A helical minibinder against methylated-DNA--protein-cysteine methyltransferase

A tryptophan on one of its helices is the most distinctive residue of this site on methylated-DNA--protein-cysteine methyltransferase, a DNA repair protein. Around it lie a histidine, a proline-bearing loop and several acidic side chains. All structures and outcomes here are computed, so every statement about binding is a prediction from a modelled interface.

Target: MVLYKQIYHSPLGDLSLVANNQGLIGVWFLNQKYFEQGLEGETVIEQANTILDQAKQWLDTYFAGENPNMVKFPLNPRGTAFQKRVWQALSEIPWGQTRAYGDIAQKINCPSARAIGGSVSRNPLSIIIPCHRVLGAAGQMTGYAAGIDKKMWLLEHEGFKVDK

Starting binder: SESRLLKPMFRLFKLFENMSFEEAEKGVRRTVKWYKRRYGKNPKTRKYYYRFRKRFRRFMKRLRRRHGKDGDDDELDYLFDDDDQ

Co-folded model of the target and the binder:
Amino acid sequence: MVLYKQIYHSPLGDLSLVANNQGLIGVWFLNQKYFEQGLEGETVIEQANTILDQAKQWLDTYFAGENPNMVKFPLNPRGTAFQKRVWQALSEIPWGQTRAYGDIAQKINCPSARAIGGSVSRNPLSIIIPCHRVLGAAGQMTGYAAGIDKKMWLLEHEGFKVDK
Amino acid sequence: SESRLLKPMFRLFKLFENMSFEEAEKGVRRTVKWYKRRYGKNPKTRKYYYRFRKRFRRFMKRLRRRHGKDGDDDELDYLFDDDDQ
């Protein structure tokens, strides 16, 4: 299956956008942890398709300070069944809100908040699957695959007040 | 009003002030291109892009002065070059 890739030049840094004909597979900051993980050996064409164009439009709206509407194009993140359950739970966190890792663990009936952290950090769809909206139990900016400064910016952009 | 459009820009300035000069400059160049793409090519919003340009120029002038790189205003024209090929 052929993968389509383009670079989106965001104010926070360049994003690698990857899709096939079935959905958006990835959105990665170029220097983030787990960059393009799982695409090794794939045939990648540097070309737009309809899904990539829709993802760019969504990101344009997001960075303009507007809450994008529901994603109206298919998402096709690759991962384990457990990872996909975590990512689905993250997708339900509304603009400007946050959840603790324990809240996510409870929502998917996982006994370990630490087990959630591994899946959150491997989120292949930065911003669109809002892993930046997950905090520690006391509101700590624990980590972000692209760096804590970007996480703080994204949260403040969404109207969440980041203290301390 | 344009105040809603300015909020993301001022938060970006705050972010860039905490970077090395080289990283902040790269960030400003990316951001100017983003604002041009978003607002500068549509006649109805083009005025907002030119107002953003003024603020980006003013911000970079302040940043350069802080780092001992103060110079002429036209030294900042590269920020607004359309040659992105």

The binder's first helix lays P8, R11, L12 and L15 along target H157, W153 and D149. From its second helix, R30 and T31 meet the target loop around P11, W34 hydrogen-bonds to target Y8, and R37 pairs with target D60. Each design is compared with the parent sequence, meaning the best so far. Substitutions always refer to the binder.

The first design is R4->K, and the predicted consequence for binding is no real difference. R4, in the first helix, only grazes target G65 and E66, and lysine makes no lasting contact. The parent sequence stays.

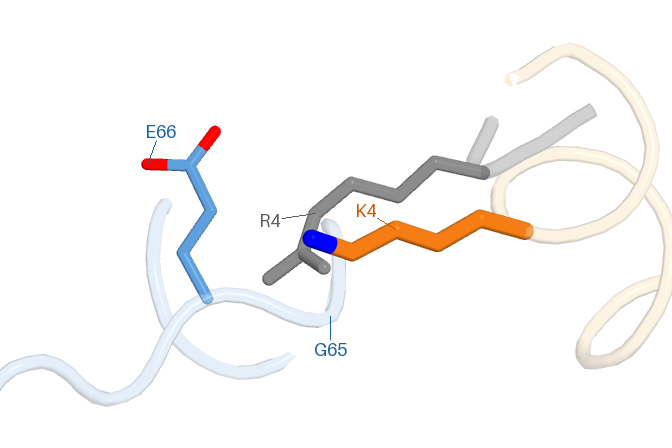
R4->K beside target G65 and E66, with the old side chain gray, the new one orange and target residues blue. In every panel, a dashed line is a polar contact in that particular model; the text counts only contacts that most of the models share.

Following R4->S, the binder is predicted to bind about as strongly as before. Serine gives up both the charge and the faint contacts, which suggests that neither matters much. R4 stays.

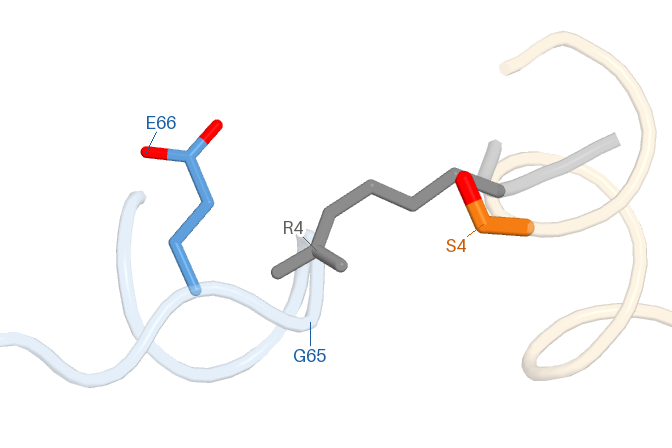
R4->S beside target G65 and E66.

Predicted affinity for the variant with R11->M, L12->E and T31->Y goes down. No reliable bound arrangement emerges, so only the old contacts can guide us. Methionine cannot keep R11's salt bridge to target E156, glutamate puts a charge where leucine rests on target P11 and W153, and tyrosine adds bulk beside that proline. Any of these could be responsible, and all are dropped.

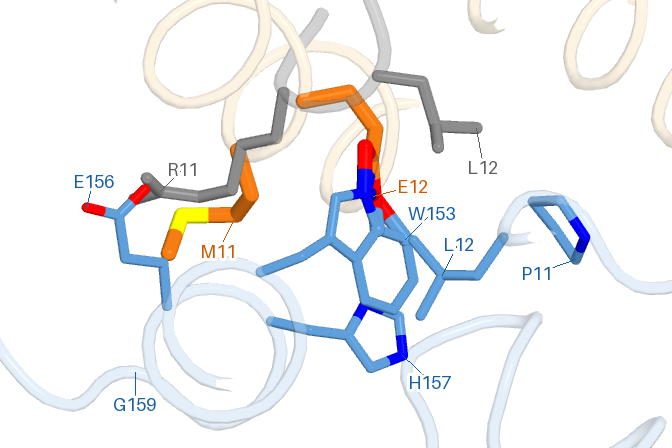
R11->M and L12->E near target P11, L12, W153, E156 and H157.

Introduced together, K7->R, R11->S and K14->R improve predicted binding. Serine still touches target W153 but loses the salt bridge to E156, which R14 now makes from a previously idle position one turn along the helix. R7 makes no steady contact, and binder R30 moves its backbone hydrogen bond from target S10 to P11. Position 14 may offer a better approach to the glutamate, though no substitution is isolated. All three enter the parent sequence.

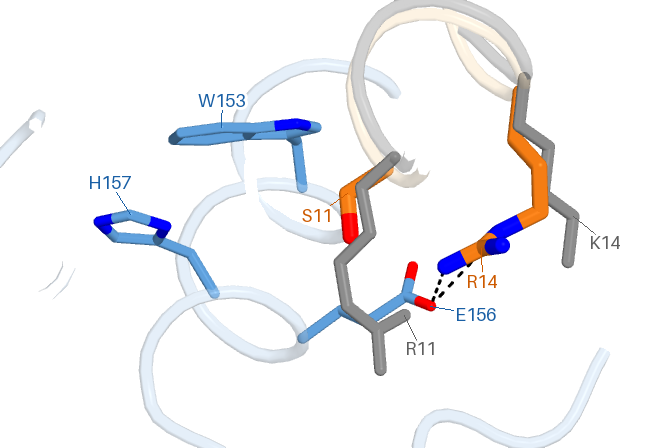
R11->S and K14->R near target W153, E156 and H157.

The L15->Y design outperforms the parent sequence in predicted binding. Leucine touches target D149 and W153, while tyrosine also reaches target L12 and K150 and hydrogen-bonds to D149. The larger ring probably covers this partly greasy, partly charged patch more fully. Y15 is carried forward.

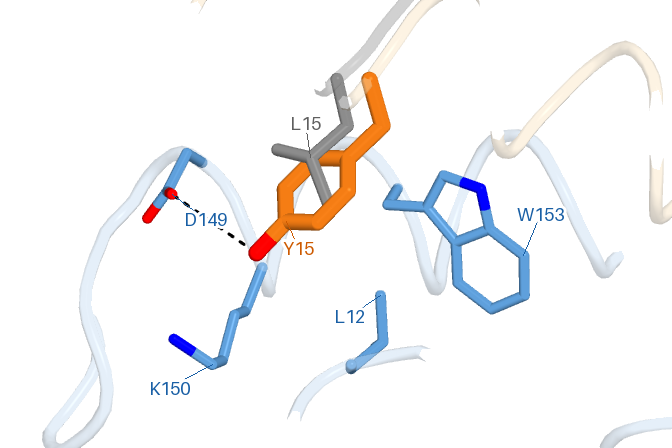
L15->Y among target L12, D149, K150 and W153.

With T31->S, the binder is expected to bind more tightly. Threonine sits against target P11, and serine, a methyl group smaller, hardly reaches it. Less contact does not readily explain a gain, although the second helix may settle more easily against the loop. S31 is kept.

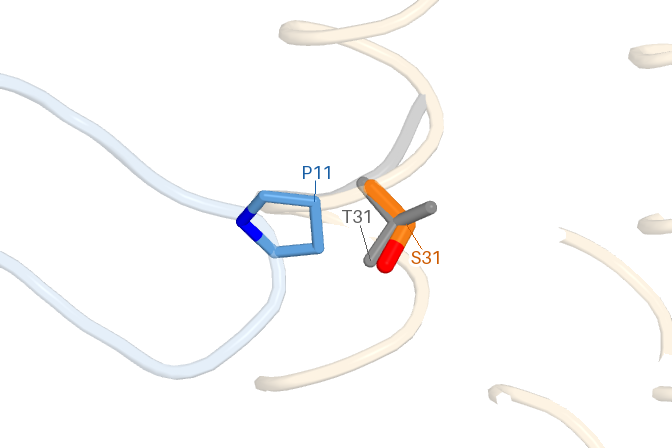
T31->S beside target P11.

R4->K, tried on the updated parent sequence, makes no appreciable difference to predicted binding. Neither side chain holds a contact with the target, and R4 stays.

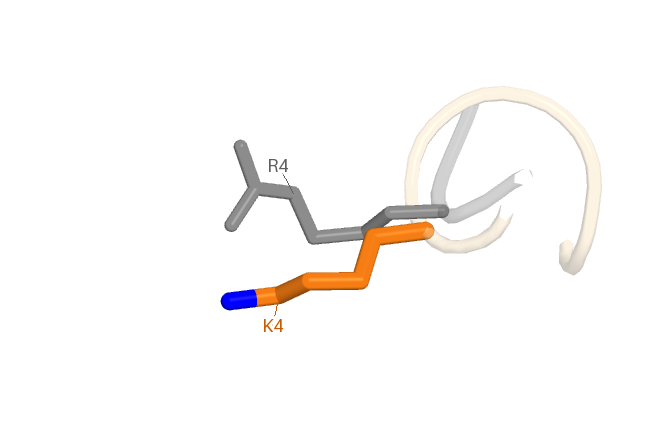
R4->K, with no target residue near enough to draw.

Following L12->M, R14->H and S31->R, the binder is predicted to bind far more weakly. The complex cannot be modelled with confidence. Methionine changes the shape that fits target P11 and W153, mostly neutral histidine is a poor partner for E156, and arginine could crowd the proline loop. These causes cannot be separated, and the set is discarded.

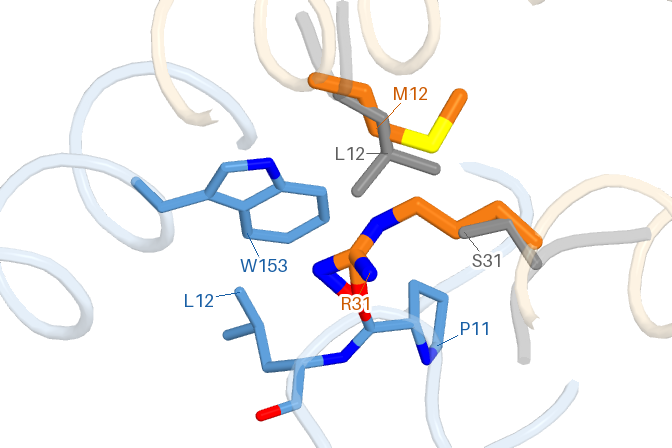
L12->M and S31->R near target P11, L12 and W153.

Predicted affinity for the variant with R14->E, Y15->K and R38->Q falls sharply. E14 finds target K164 but puts a negative charge near E156, its position's former partner. K15 forms a salt bridge with target D149 and still touches target L12 and W153, but loses K150. Q38, in the second helix, rests on target D60. Repulsion and the missing ring plausibly outweigh the new charge pairs. The parent sequence stands.

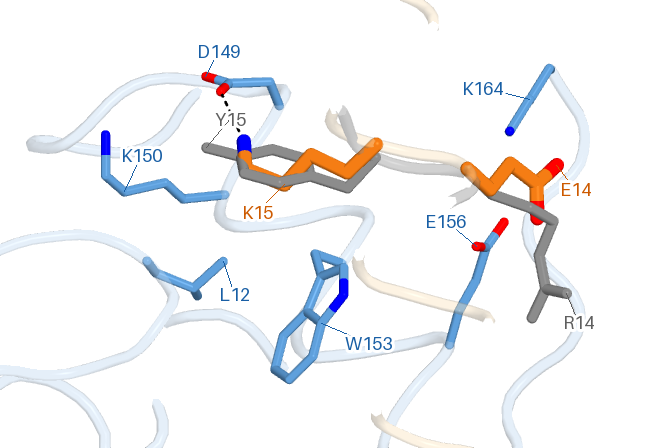
Y15->K and R14->E near target L12, D149, K150, W153, E156 and K164.

Introducing P8->A, S11->G and D74->A impairs predicted binding. Proline lies against target H157, whereas alanine only brushes it, F63 and W153. Glycine keeps a backbone hydrogen bond to W153 but loses serine's packing there. Position 74, in the fourth helix, has no steady contact either way. Binder L5 picks up target A64, apparently too little to compensate, and nothing is kept.

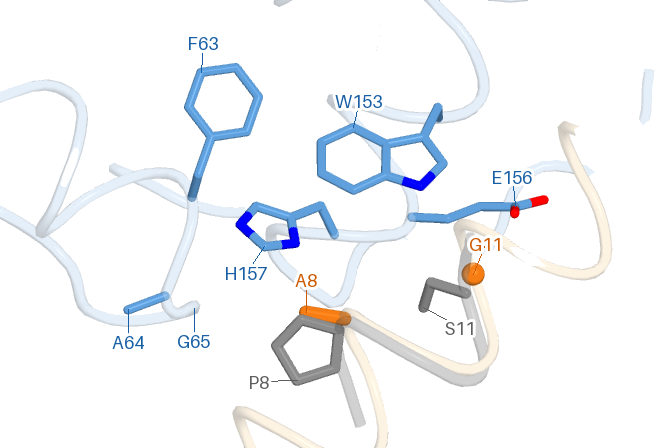
P8->A and S11->G near target F63, W153, E156 and H157.

The set S11->V, L12->M and Y15->I falls far below the parent sequence in predicted binding. There is no trustworthy model of the complex. All three original residues touch target W153, so reshaping them together may spoil the fit around it, even though every replacement is hydrophobic. The set is dropped.

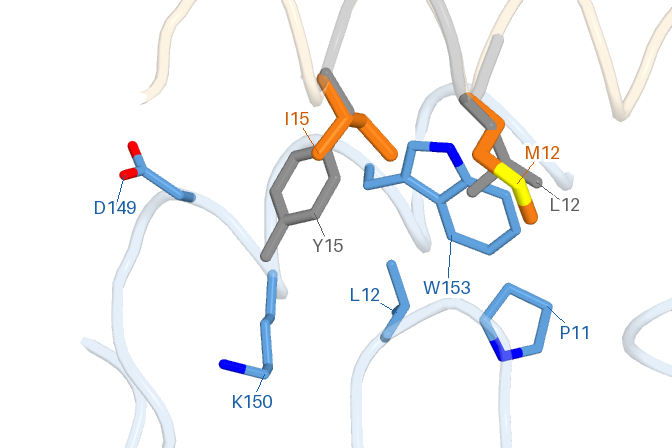
Y15->I and L12->M, laid onto the earlier design's pose, near target P11, L12, D149, K150 and W153.

With R37->W, the binder is expected to bind much less tightly. Arginine forms a salt bridge with target D60 and a hydrogen bond to the backbone of H9. Tryptophan makes neither and scarcely meets D60. Since this substitution comes alone, it is good evidence that the position needs a long, positive hydrogen-bond donor. R37 stays.

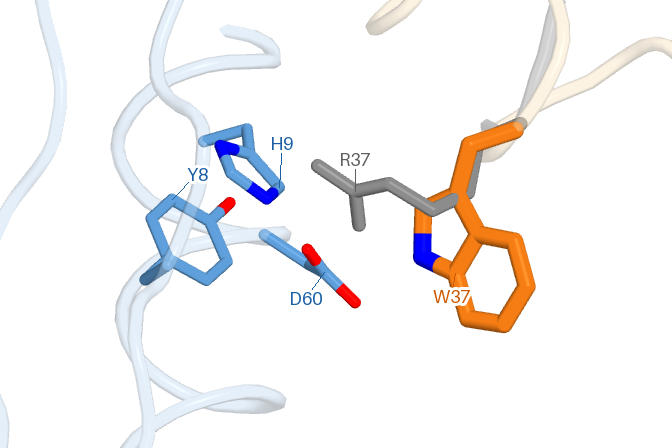
R37->W near target Y8, H9 and D60.

For P8->A alone, the predicted consequence is a loss of binding. Firm contact with target H157 again gives way to glancing ones, despite new packing by binder L5 on target A64 and binder R38 on target D60. The proline ring seems to suit the histidine, and this substitution may account for the earlier loss with S11->G and D74->A. P8 stays.

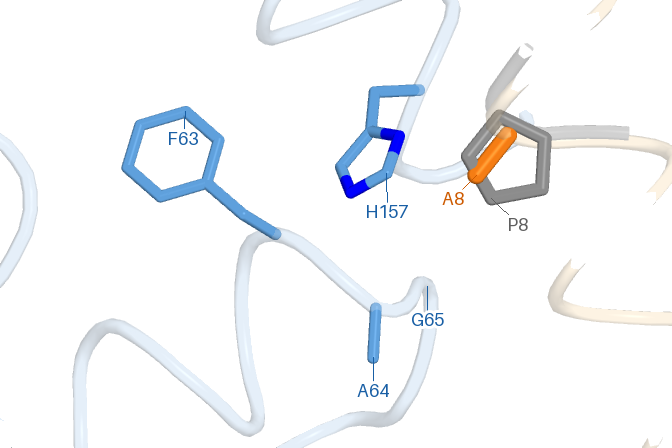
P8->A near target F63, A64, G65 and H157.

Following R4->K, R38->V and R51->K, the binder is predicted to bind more strongly. Arginine at 38 only skims target D60, A64 and E66, while compact valine settles against D60. Neither K4 nor K51, in the third helix, makes a steady contact. Valine is the likeliest contributor, but it is not tested alone, and glutamine also reaches D60 in a design that fares badly. All three join the parent sequence.

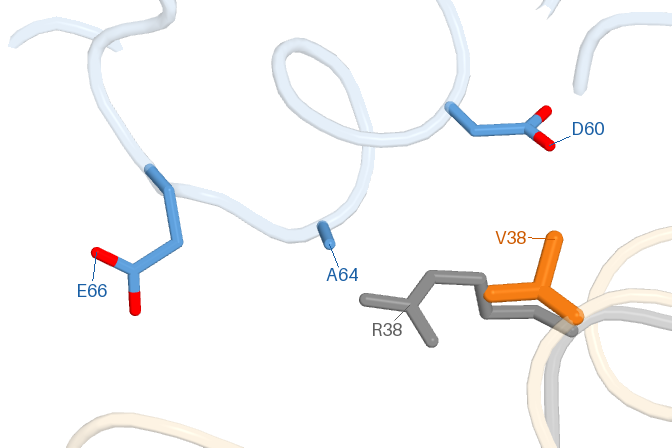
R38->V near target D60, A64 and E66.

Predicted affinity for the variant with L5->A, Y39->F and R55->K goes down. A5 gains a faint contact with target A64, F39 grazes that residue just as tyrosine does, and position 55 stays off the interface. The contacts do not explain the loss, and the set is dropped.

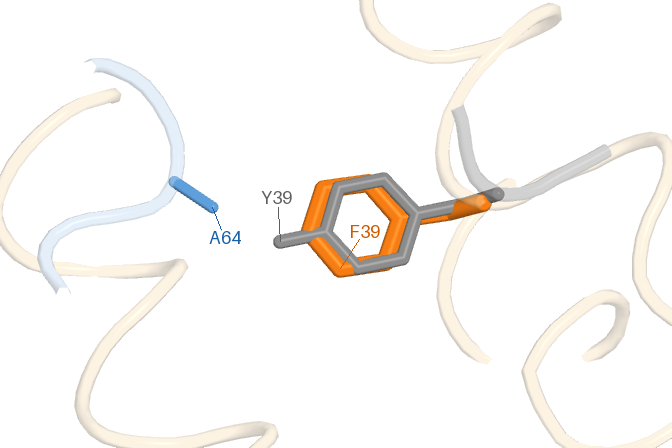
Y39->F beside target A64.

Y15->F has essentially no effect on predicted binding. In the current parent sequence, tyrosine rests on target L12, D149 and W153 without its earlier hydrogen bond. Phenylalanine covers the same residues plus K150, so the ring appears to matter more than the hydroxyl. Y15 stays.

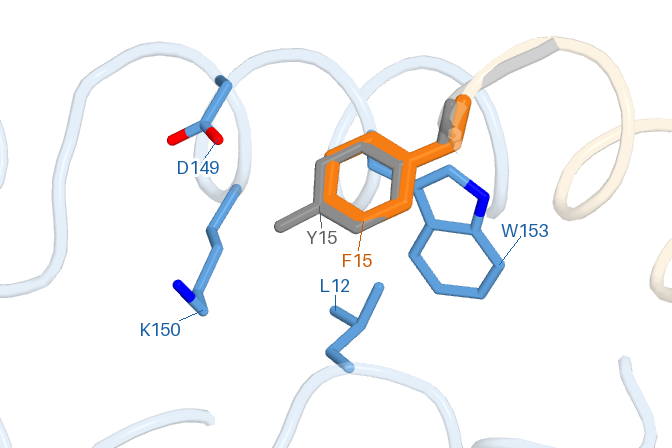
Y15->F among target L12, D149, K150 and W153.

The best design carries R4->K, K7->R, R11->S, K14->R, L15->Y, T31->S, R38->V and R51->K. It is predicted to bind far better than the starting binder, with a confidently modelled interface.

Final binder: SESKLLRPMFSLFRYFENMSFEEAEKGVRRSVKWYKRVYGKNPKTRKYYYKFRKRFRRFMKRLRRRHGKDGDDDELDYLFDDDDQ

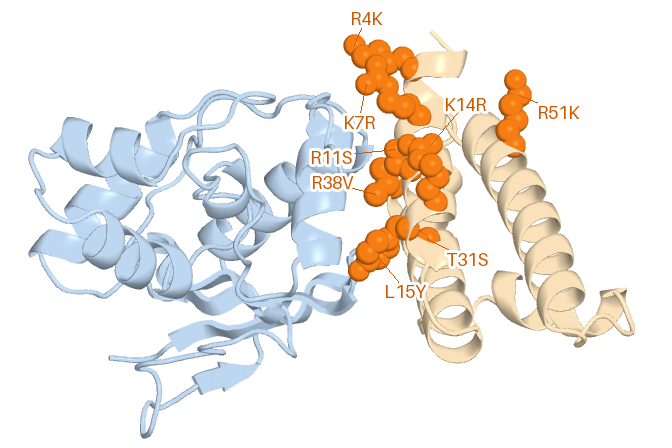
The final complex, with the target pale blue, the binder pale orange and side chains that differ from the start as orange spheres.

On the first helix, the predictions favor proline at 8 against target H157 and an aromatic ring at 15 over target L12, D149 and W153. S11 and L12 complete the fit around that tryptophan, though neither is tested alone. Arginine at 14 belongs to a favored set, but its salt bridge to target E156 is not a steady feature of the final model.

On the second helix, they favor serine at 31 beside target P11, arginine at 37 for target D60 and, less certainly, valine at 38. Binder R30 rests on target G13, and binder W34 bonds to target Y8 while touching P11, D60, F63 and A64, but neither is ever varied. Position 4 looks tolerant.

The clearest things to avoid are trading R37 for a bulky neutral ring and P8 for alanine. Combined substitutions also caution against charge at 12, an acid near target E156, large side chains at 31 and reshaping several contacts with target W153 at once.